User: What chemical problem does this site on the ribosomal subunit interface protein from a Calditrichota bacterium pose?

Reply: Its helices and neighboring loops mix greasy side chains with many charged ones, so a binder must cover nonpolar surface while accommodating both acids and bases. All structures and rankings here are computed, and no affinity is measured.

User: The target sequence is: MQIEVTARHFKAPQELRDFISKKVHKLDRYFDGVLNCRVILSSDDGQEVVDIIAHAKKHQFTVRETGQRVDRVVSRAVRKLKIQLKRHKAKLIEK

The starting minibinder, our first lead, is: DDDDDDDDDDDDDLEDMLLRLILNADSFANDPITLRIIRNLFSDGGMEKIVEKHKGNPEVVKKAEIMRKILEEFKSQ

This is the structural model for those sequences.
């Protein structure tokens, strides 16, 4: 999948962008139909916000998580998205 | 009931990011949001863990001191 990491109102370090990309790429293990994924980092009232929007052929998946530790926020957001992707794949296989 | 033990490489990813942040300590923007993010990433002794793991590498030790000074100055605001 193609991954874009955007930070609102700040310049996210490349090391953080790489960390996020690596975690999002692992979602291909659970469902390989994601074409692109947009990760939006923002800071709101001292908390980090991570939004992930994933696009498959006919479907869009969205998650949002917040917290103080951005690594943990990313991990929670990716886990939520993993659950949605697994559920979607199960529906496609269902007969 | 899925098997949820497939995340055992998450610590390696975090440690790799922390090491790379340390090695680039003198390259960060003077942005309060960025500095807060970095401070919180190291808030549970992560810097000390990375330094101990890489203490044979003098560049890691040197850059960790630079990072520590940056974060201490930010904290003492």
């Amino acid at each position: 999948m193609q991954i874009e990491v955007t930070a609102r109102h700040f310049k996210a370090p490349q090391e953080l962008r790489d960390f996020i990309s690596k975690k999002v790429h692992k979602l291909d293990r659970y469902f390989d139909g994601v074409l692109n994924c947009r990760v939006i980092l923002s800071s709101d009232d001292g908390q980090e916000v991570v939004d992930i929007i994933a696009h498959a052929k006919k479907h869009q998946f969205t998650v949002r998580e917040t917290g103080q530790r951005v690594d943990r926020v990313v991990s929670r957001a990716v886990r939520k998205l993993k659950i949605q992707l697994k559920r979607h794949k199960a529906k496609l296989i269902e007969k | 009931d899925d098997d949820d033990d497939d995340d055992d490489d998450d610590d390696d990813d975090l440690e790799d990011m922390l090491l790379r942040l340390i090695l680039n300590a003198d390259s960060f923007a003077n942005d309060p949001i960025t500095l807060r993010i970095i401070r919180n990433l190291f808030s549970d002794g992560g810097m000390e863990k990375i330094v101990e793991k890489h203490k044979g590498n003098p560049e890691v030790v040197k850059k960790a001191e630079i990072m520590r000074k940056i974060l201490e100055e930010f904290k003492s605001q």

What happens with binder changes D to G at position 2, M to I at 17, L to R at 21 and I to K at 33?

Reply: Changed residues are always the binder's, and their partners are the target's. D2 pairs with K86, M17 rests against E15, L16 and F19, L21 meets E15, and I33 touches F10 and S43. The mutant ranks far worse, with no reliable placement. Putting charges at packing positions may contribute.

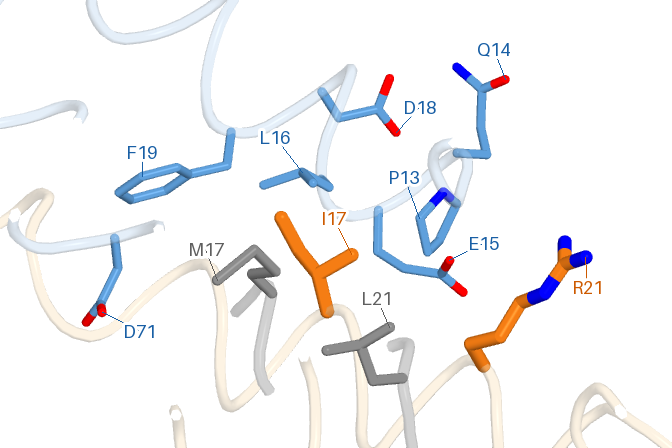
M to I at 17 and L to R at 21 near target E15, L16 and F19, with old side chains gray, new ones orange and target residues blue. In every panel, a dashed line is a polar contact in that particular model; the text goes by what most predictions agree on, which may be fewer bonds.

User: And L to K at position 21 with I to N at 37?

Reply: L21 lies against E15, and I37 against F10, E48 and V70. Predicted binding weakens sharply, and the pose becomes uncertain. Both changes replace a hydrophobic side chain, and either could be responsible.

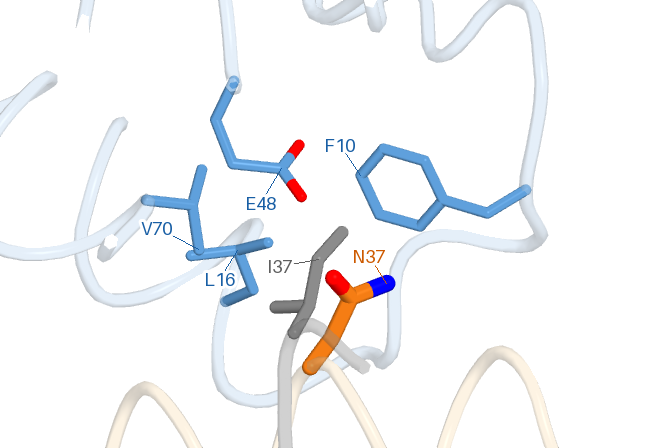
I to N at 37 beside target F10, L16, E48 and V70.

User: What about D to S at position 6, D to Q at 13, R to H at 20 and I to S at 37?

Reply: D6 hydrogen-bonds to Y30, D13 and R20 form salt bridges with K26 and D18, and I37 covers the F10 patch. This scores below the current lead. The hydrogen bond and both bridges disappear, and S37 keeps only F10, so the cost may be shared.

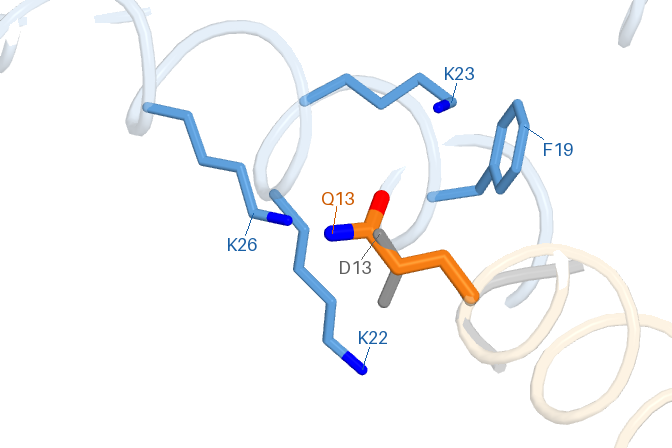
D to Q at 13 near target F19, K22, K23 and K26.

User: Suppose we change L to Q at position 21, F to L at 28 and I to E at 37?

Reply: L21 touches E15, F28 touches P13, and I37 reaches F10, E48 and V70. The mutant ranks worse. Q21 stays in contact, but L28 loses P13. E37 hydrogen-bonds to H9 yet sits near E48, where like charges probably repel.

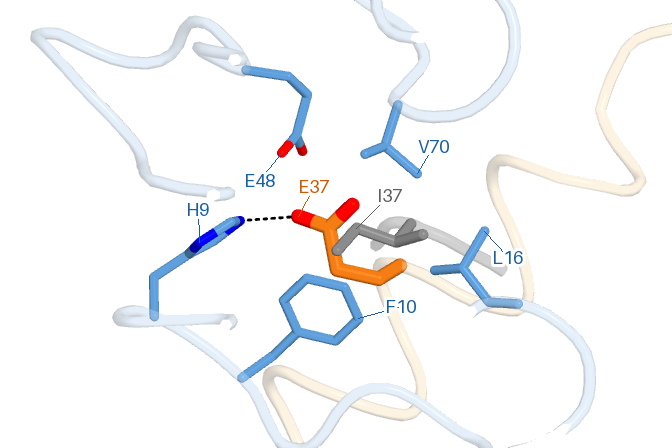
I to E at 37 among target H9, F10, E48 and V70.

User: How do D to Q at position 6 and I to W at 37 fare?

Reply: They replace the Y30 hydrogen-bond partner and the side chain over F10. The ranking hardly moves, so the lead stays. Q6 has no lasting contact, while W37 keeps isoleucine's partners and adds target L41 and S42. The patch seems to tolerate a larger hydrophobic group.

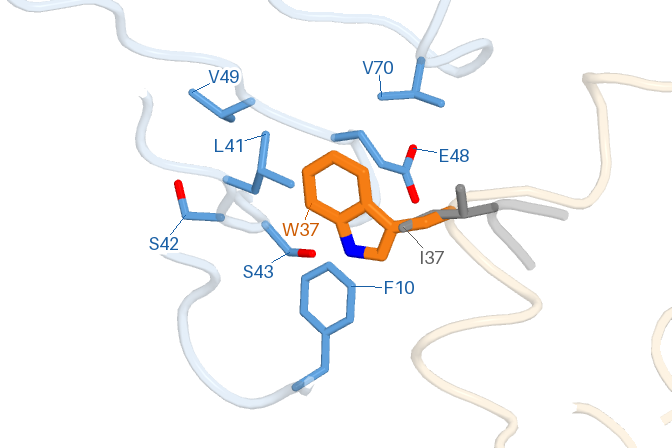
I to W at 37 against target F10, L41, S42, E48 and V70.

User: And D to Y at position 10 with N to L at 40?

Reply: D10 pairs with K23, and N40 hydrogen-bonds to the Q68 backbone. This scores level with the lead and is not kept. Y10 finds no stable partner, and L40 leans on Q68. Binder D11 takes over K23, perhaps cushioning the loss.

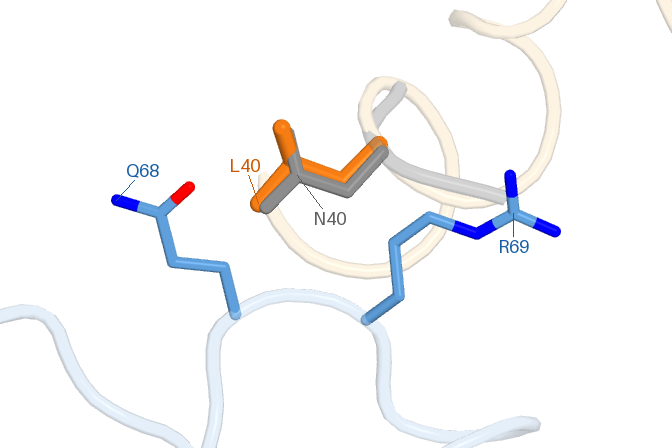
N to L at 40 beside target Q68 and R69.

User: What follows from L to G at position 21, T to I at 34 and L to G at 41?

Reply: L21 contacts E15, T34 contacts P13, and L41 contacts V70 and D71. The mutant falls far below the lead, without a dependable pose. Glycine removes packing surface and tends to destabilize helices, which may explain it.

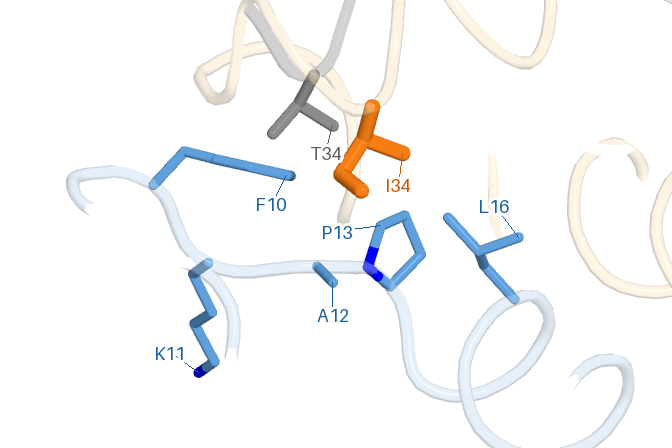
T to I at 34, overlaid on the earlier pose near target F10 and P13.

User: What about D to N at position 1 and D to M at 10?

Reply: D1 has no regular partner, and D10 pairs with K23. The pair is predicted to strengthen binding and becomes the current lead. Neither new residue holds a steady contact, but binder D13 now packs and pairs with K23, while D6 loses Y30. Thinning the crowded acids might help, though the contacts give no clear explanation.

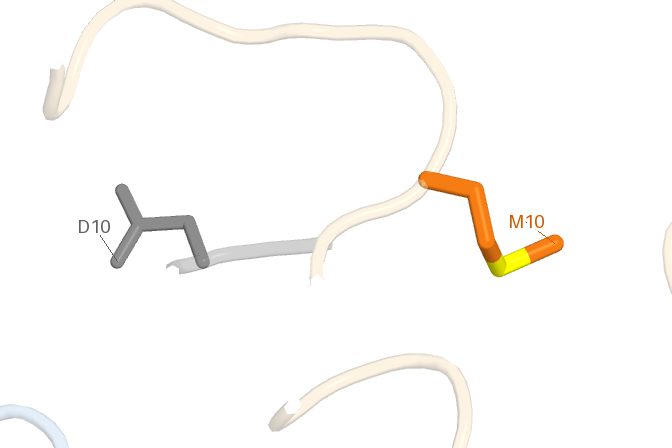
D to M at 10, with the old binder overlaid on the new pose and no target residue close enough to draw.

User: From there, what do D to Q at position 6 and M to H at 17 do?

Reply: D6 grazes R79, and M17 sits against E15, L16 and F19. The mutant ranks worse. H17 keeps those partners and hydrogen-bonds to the E15 backbone, but binder D13 loses F19 and K23. A rigid, polar ring may fit less well than flexible methionine.

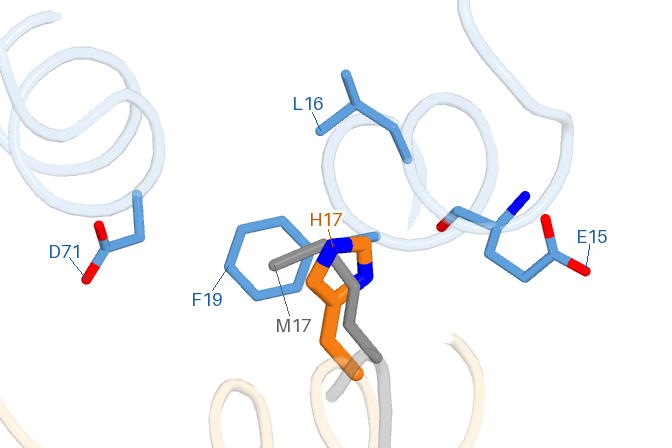
M to H at 17 beside target E15, L16 and F19.

User: And D to A at position 4, M to D at 10 and S to K at 27?

Reply: None of the old residues has a steady partner. Predicted binding is essentially unchanged, and the lead stays. D10 reclaims K23 from binder D13, and D6 engages Y30 and K82. This cautions against crediting methionine alone for the earlier gain.

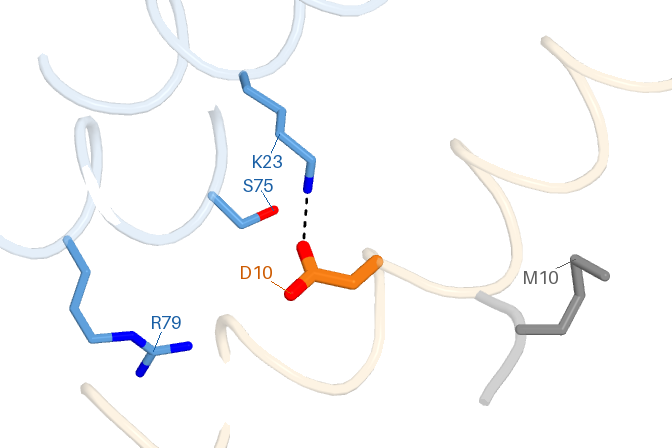
M to D at 10 near target K23, S75 and R79, with the old binder overlaid on the new pose.

User: What of I to P at position 33 and N to R at 40?

Reply: I33 touches F10, and N40 bonds to the Q68 backbone. The result is roughly a tie, leaving the lead in place. P33 retains F10. R40 pairs with E48 as binder R36 loses it, so one salt bridge may simply replace another.

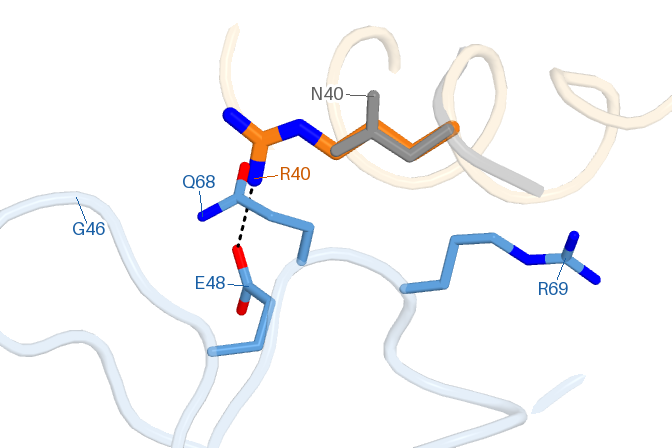
N to R at 40 near target G46, E48, Q68 and R69.

User: How about M to Q at position 17, R to W at 20, L to I at 21 and N to D at 40?

Reply: M17 covers L16 and F19, R20 pairs with D18, L21 meets P13 and E15, and N40 holds Q68. The mutant ranks far worse and has no trustworthy pose. Disturbing neighboring contacts around E15 is a plausible cause, as is adding an acid near E48.

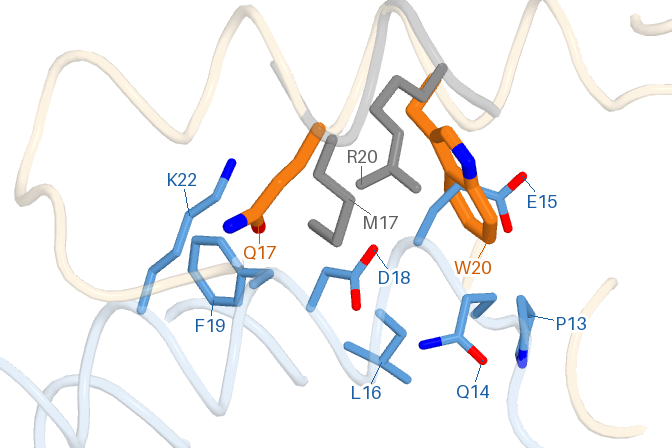
M to Q at 17 and R to W at 20, overlaid on the earlier pose near target E15, D18 and F19.

User: What happens with S to K at position 27, I to P at 33, T to V at 34 and N to R at 40?

Reply: S27 is unpartnered, I33 touches F10, T34 touches P13, and N40 holds Q68. This scores above the lead and replaces it. K27 pairs with E15, P33 keeps F10, and V34 rests on P13. R40 bridges to E48 and hydrogen-bonds to Q68 and the G46 backbone. Valine may suit the nonpolar proline ring, but although it is the only untried change, it is not isolated.

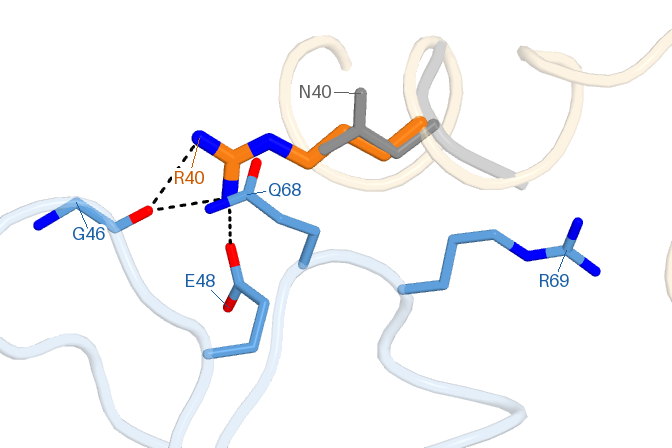
N to R at 40 among target G46, E48, Q68 and R69.

User: And D to E at position 6, D to V at 9, P to Y at 33 and R to S at 40?

Reply: D6 and D9 currently lack stable partners, P33 touches F10, and R40 links G46, E48 and Q68. The changes are predicted to weaken binding. Y33 keeps F10, but S40 only brushes Q68 and R69, and binder I37 loses V70. Serine is probably too short to replace arginine's network.

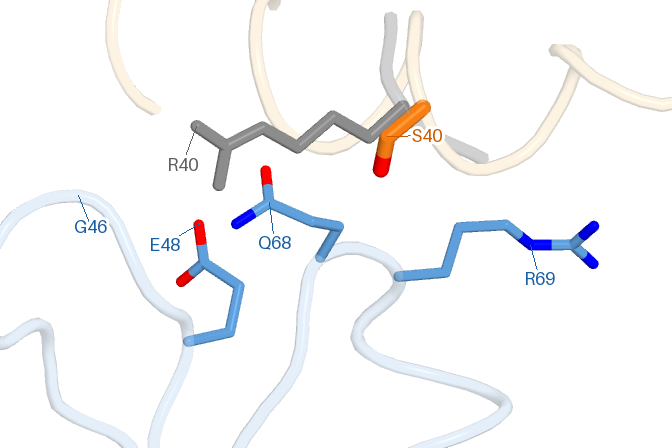
R to S at 40 near target G46, E48, Q68 and R69.

User: What about D to A at position 4, K to R at 53 and E to D at 73?

Reply: None holds on to the target. The mutant ranks about the same and is set aside. The replacements make no lasting contacts either, which fits that result.

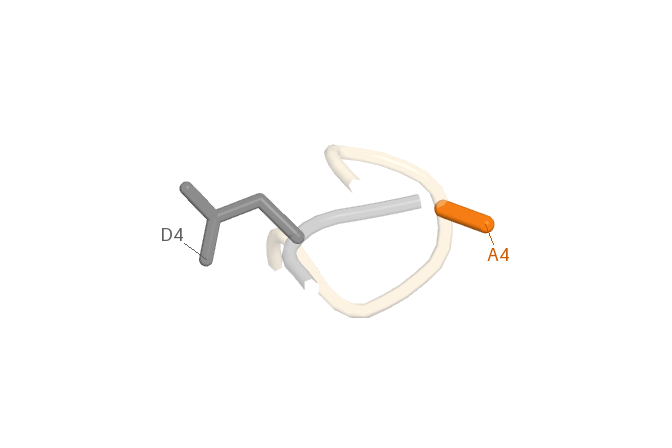
D to A at 4, with the old binder overlaid on the new pose and no target residue near enough to show.

User: And D to Y at position 3, D to M at 6 and R to S at 39?

Reply: D3 skims K82, while D6 and R39 have no steady partners. The mutant ranks better and takes the lead. Only M6 settles against the target, on K26, Y30 and V78. Covering that ring and nearby aliphatic surface is a likely benefit, though the other changes may contribute.

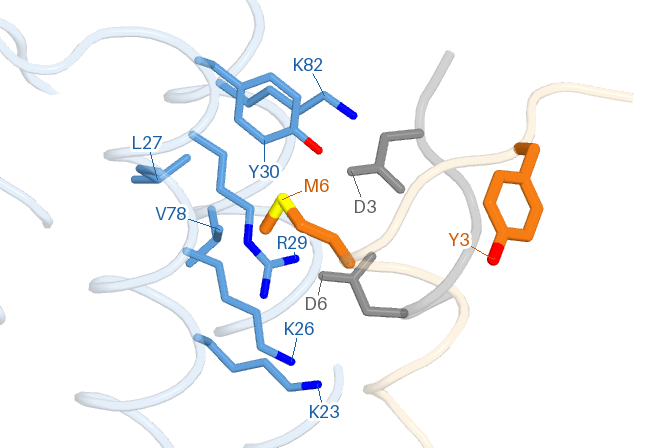
D to M at 6 and D to Y at 3, with target K26, Y30, V78 and K82.

User: Which design is best overall?

Reply: That one, which ranks far above the start and has a confidently predicted interface. It carries N1, Y3, M6, M10, K27, P33, V34, S39 and R40.

Its sequence is: NDYDDMDDDMDDDLEDMLLRLILNADKFANDPPVLRIISRLFSDGGMEKIVEKHKGNPEVVKKAEIMRKILEEFKSQ

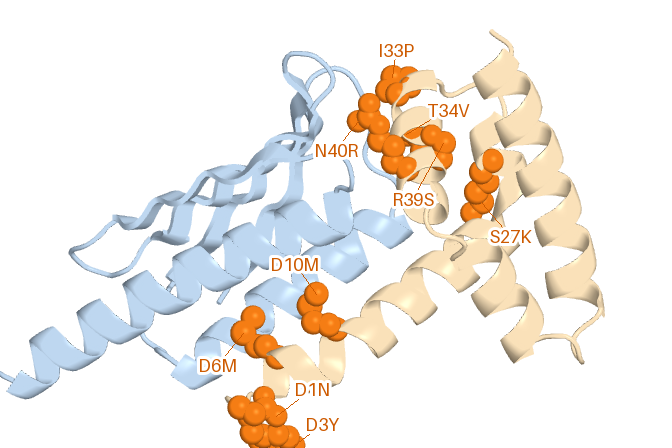
The final complex, with the target pale blue, the binder pale orange and side chains differing from the start as orange spheres.

User: What does this target want from a binder?

Reply: The predictions favor hydrophobic packing bordered by complementary charges, though grouped changes leave individual credit uncertain. On the first helix, they favor methionine at 6 against Y30 and V78, methionine at 17 against L16 and F19, leucine at 21 by E15, and phenylalanine at 28 on P13. On the second, nonpolar residues at 33, 34, 37 and 41 cover F10, P13, V70 and D71.

Acids at binder positions 9, 13 and 44 meet target K23, K26, R29, R69 and R72, while arginines at 20 and 40 answer D18 and E48. The rankings argue against small polar or acidic residues at 37, glycine at helical packing positions, serine or aspartate at 40, and disturbing M17 or L21.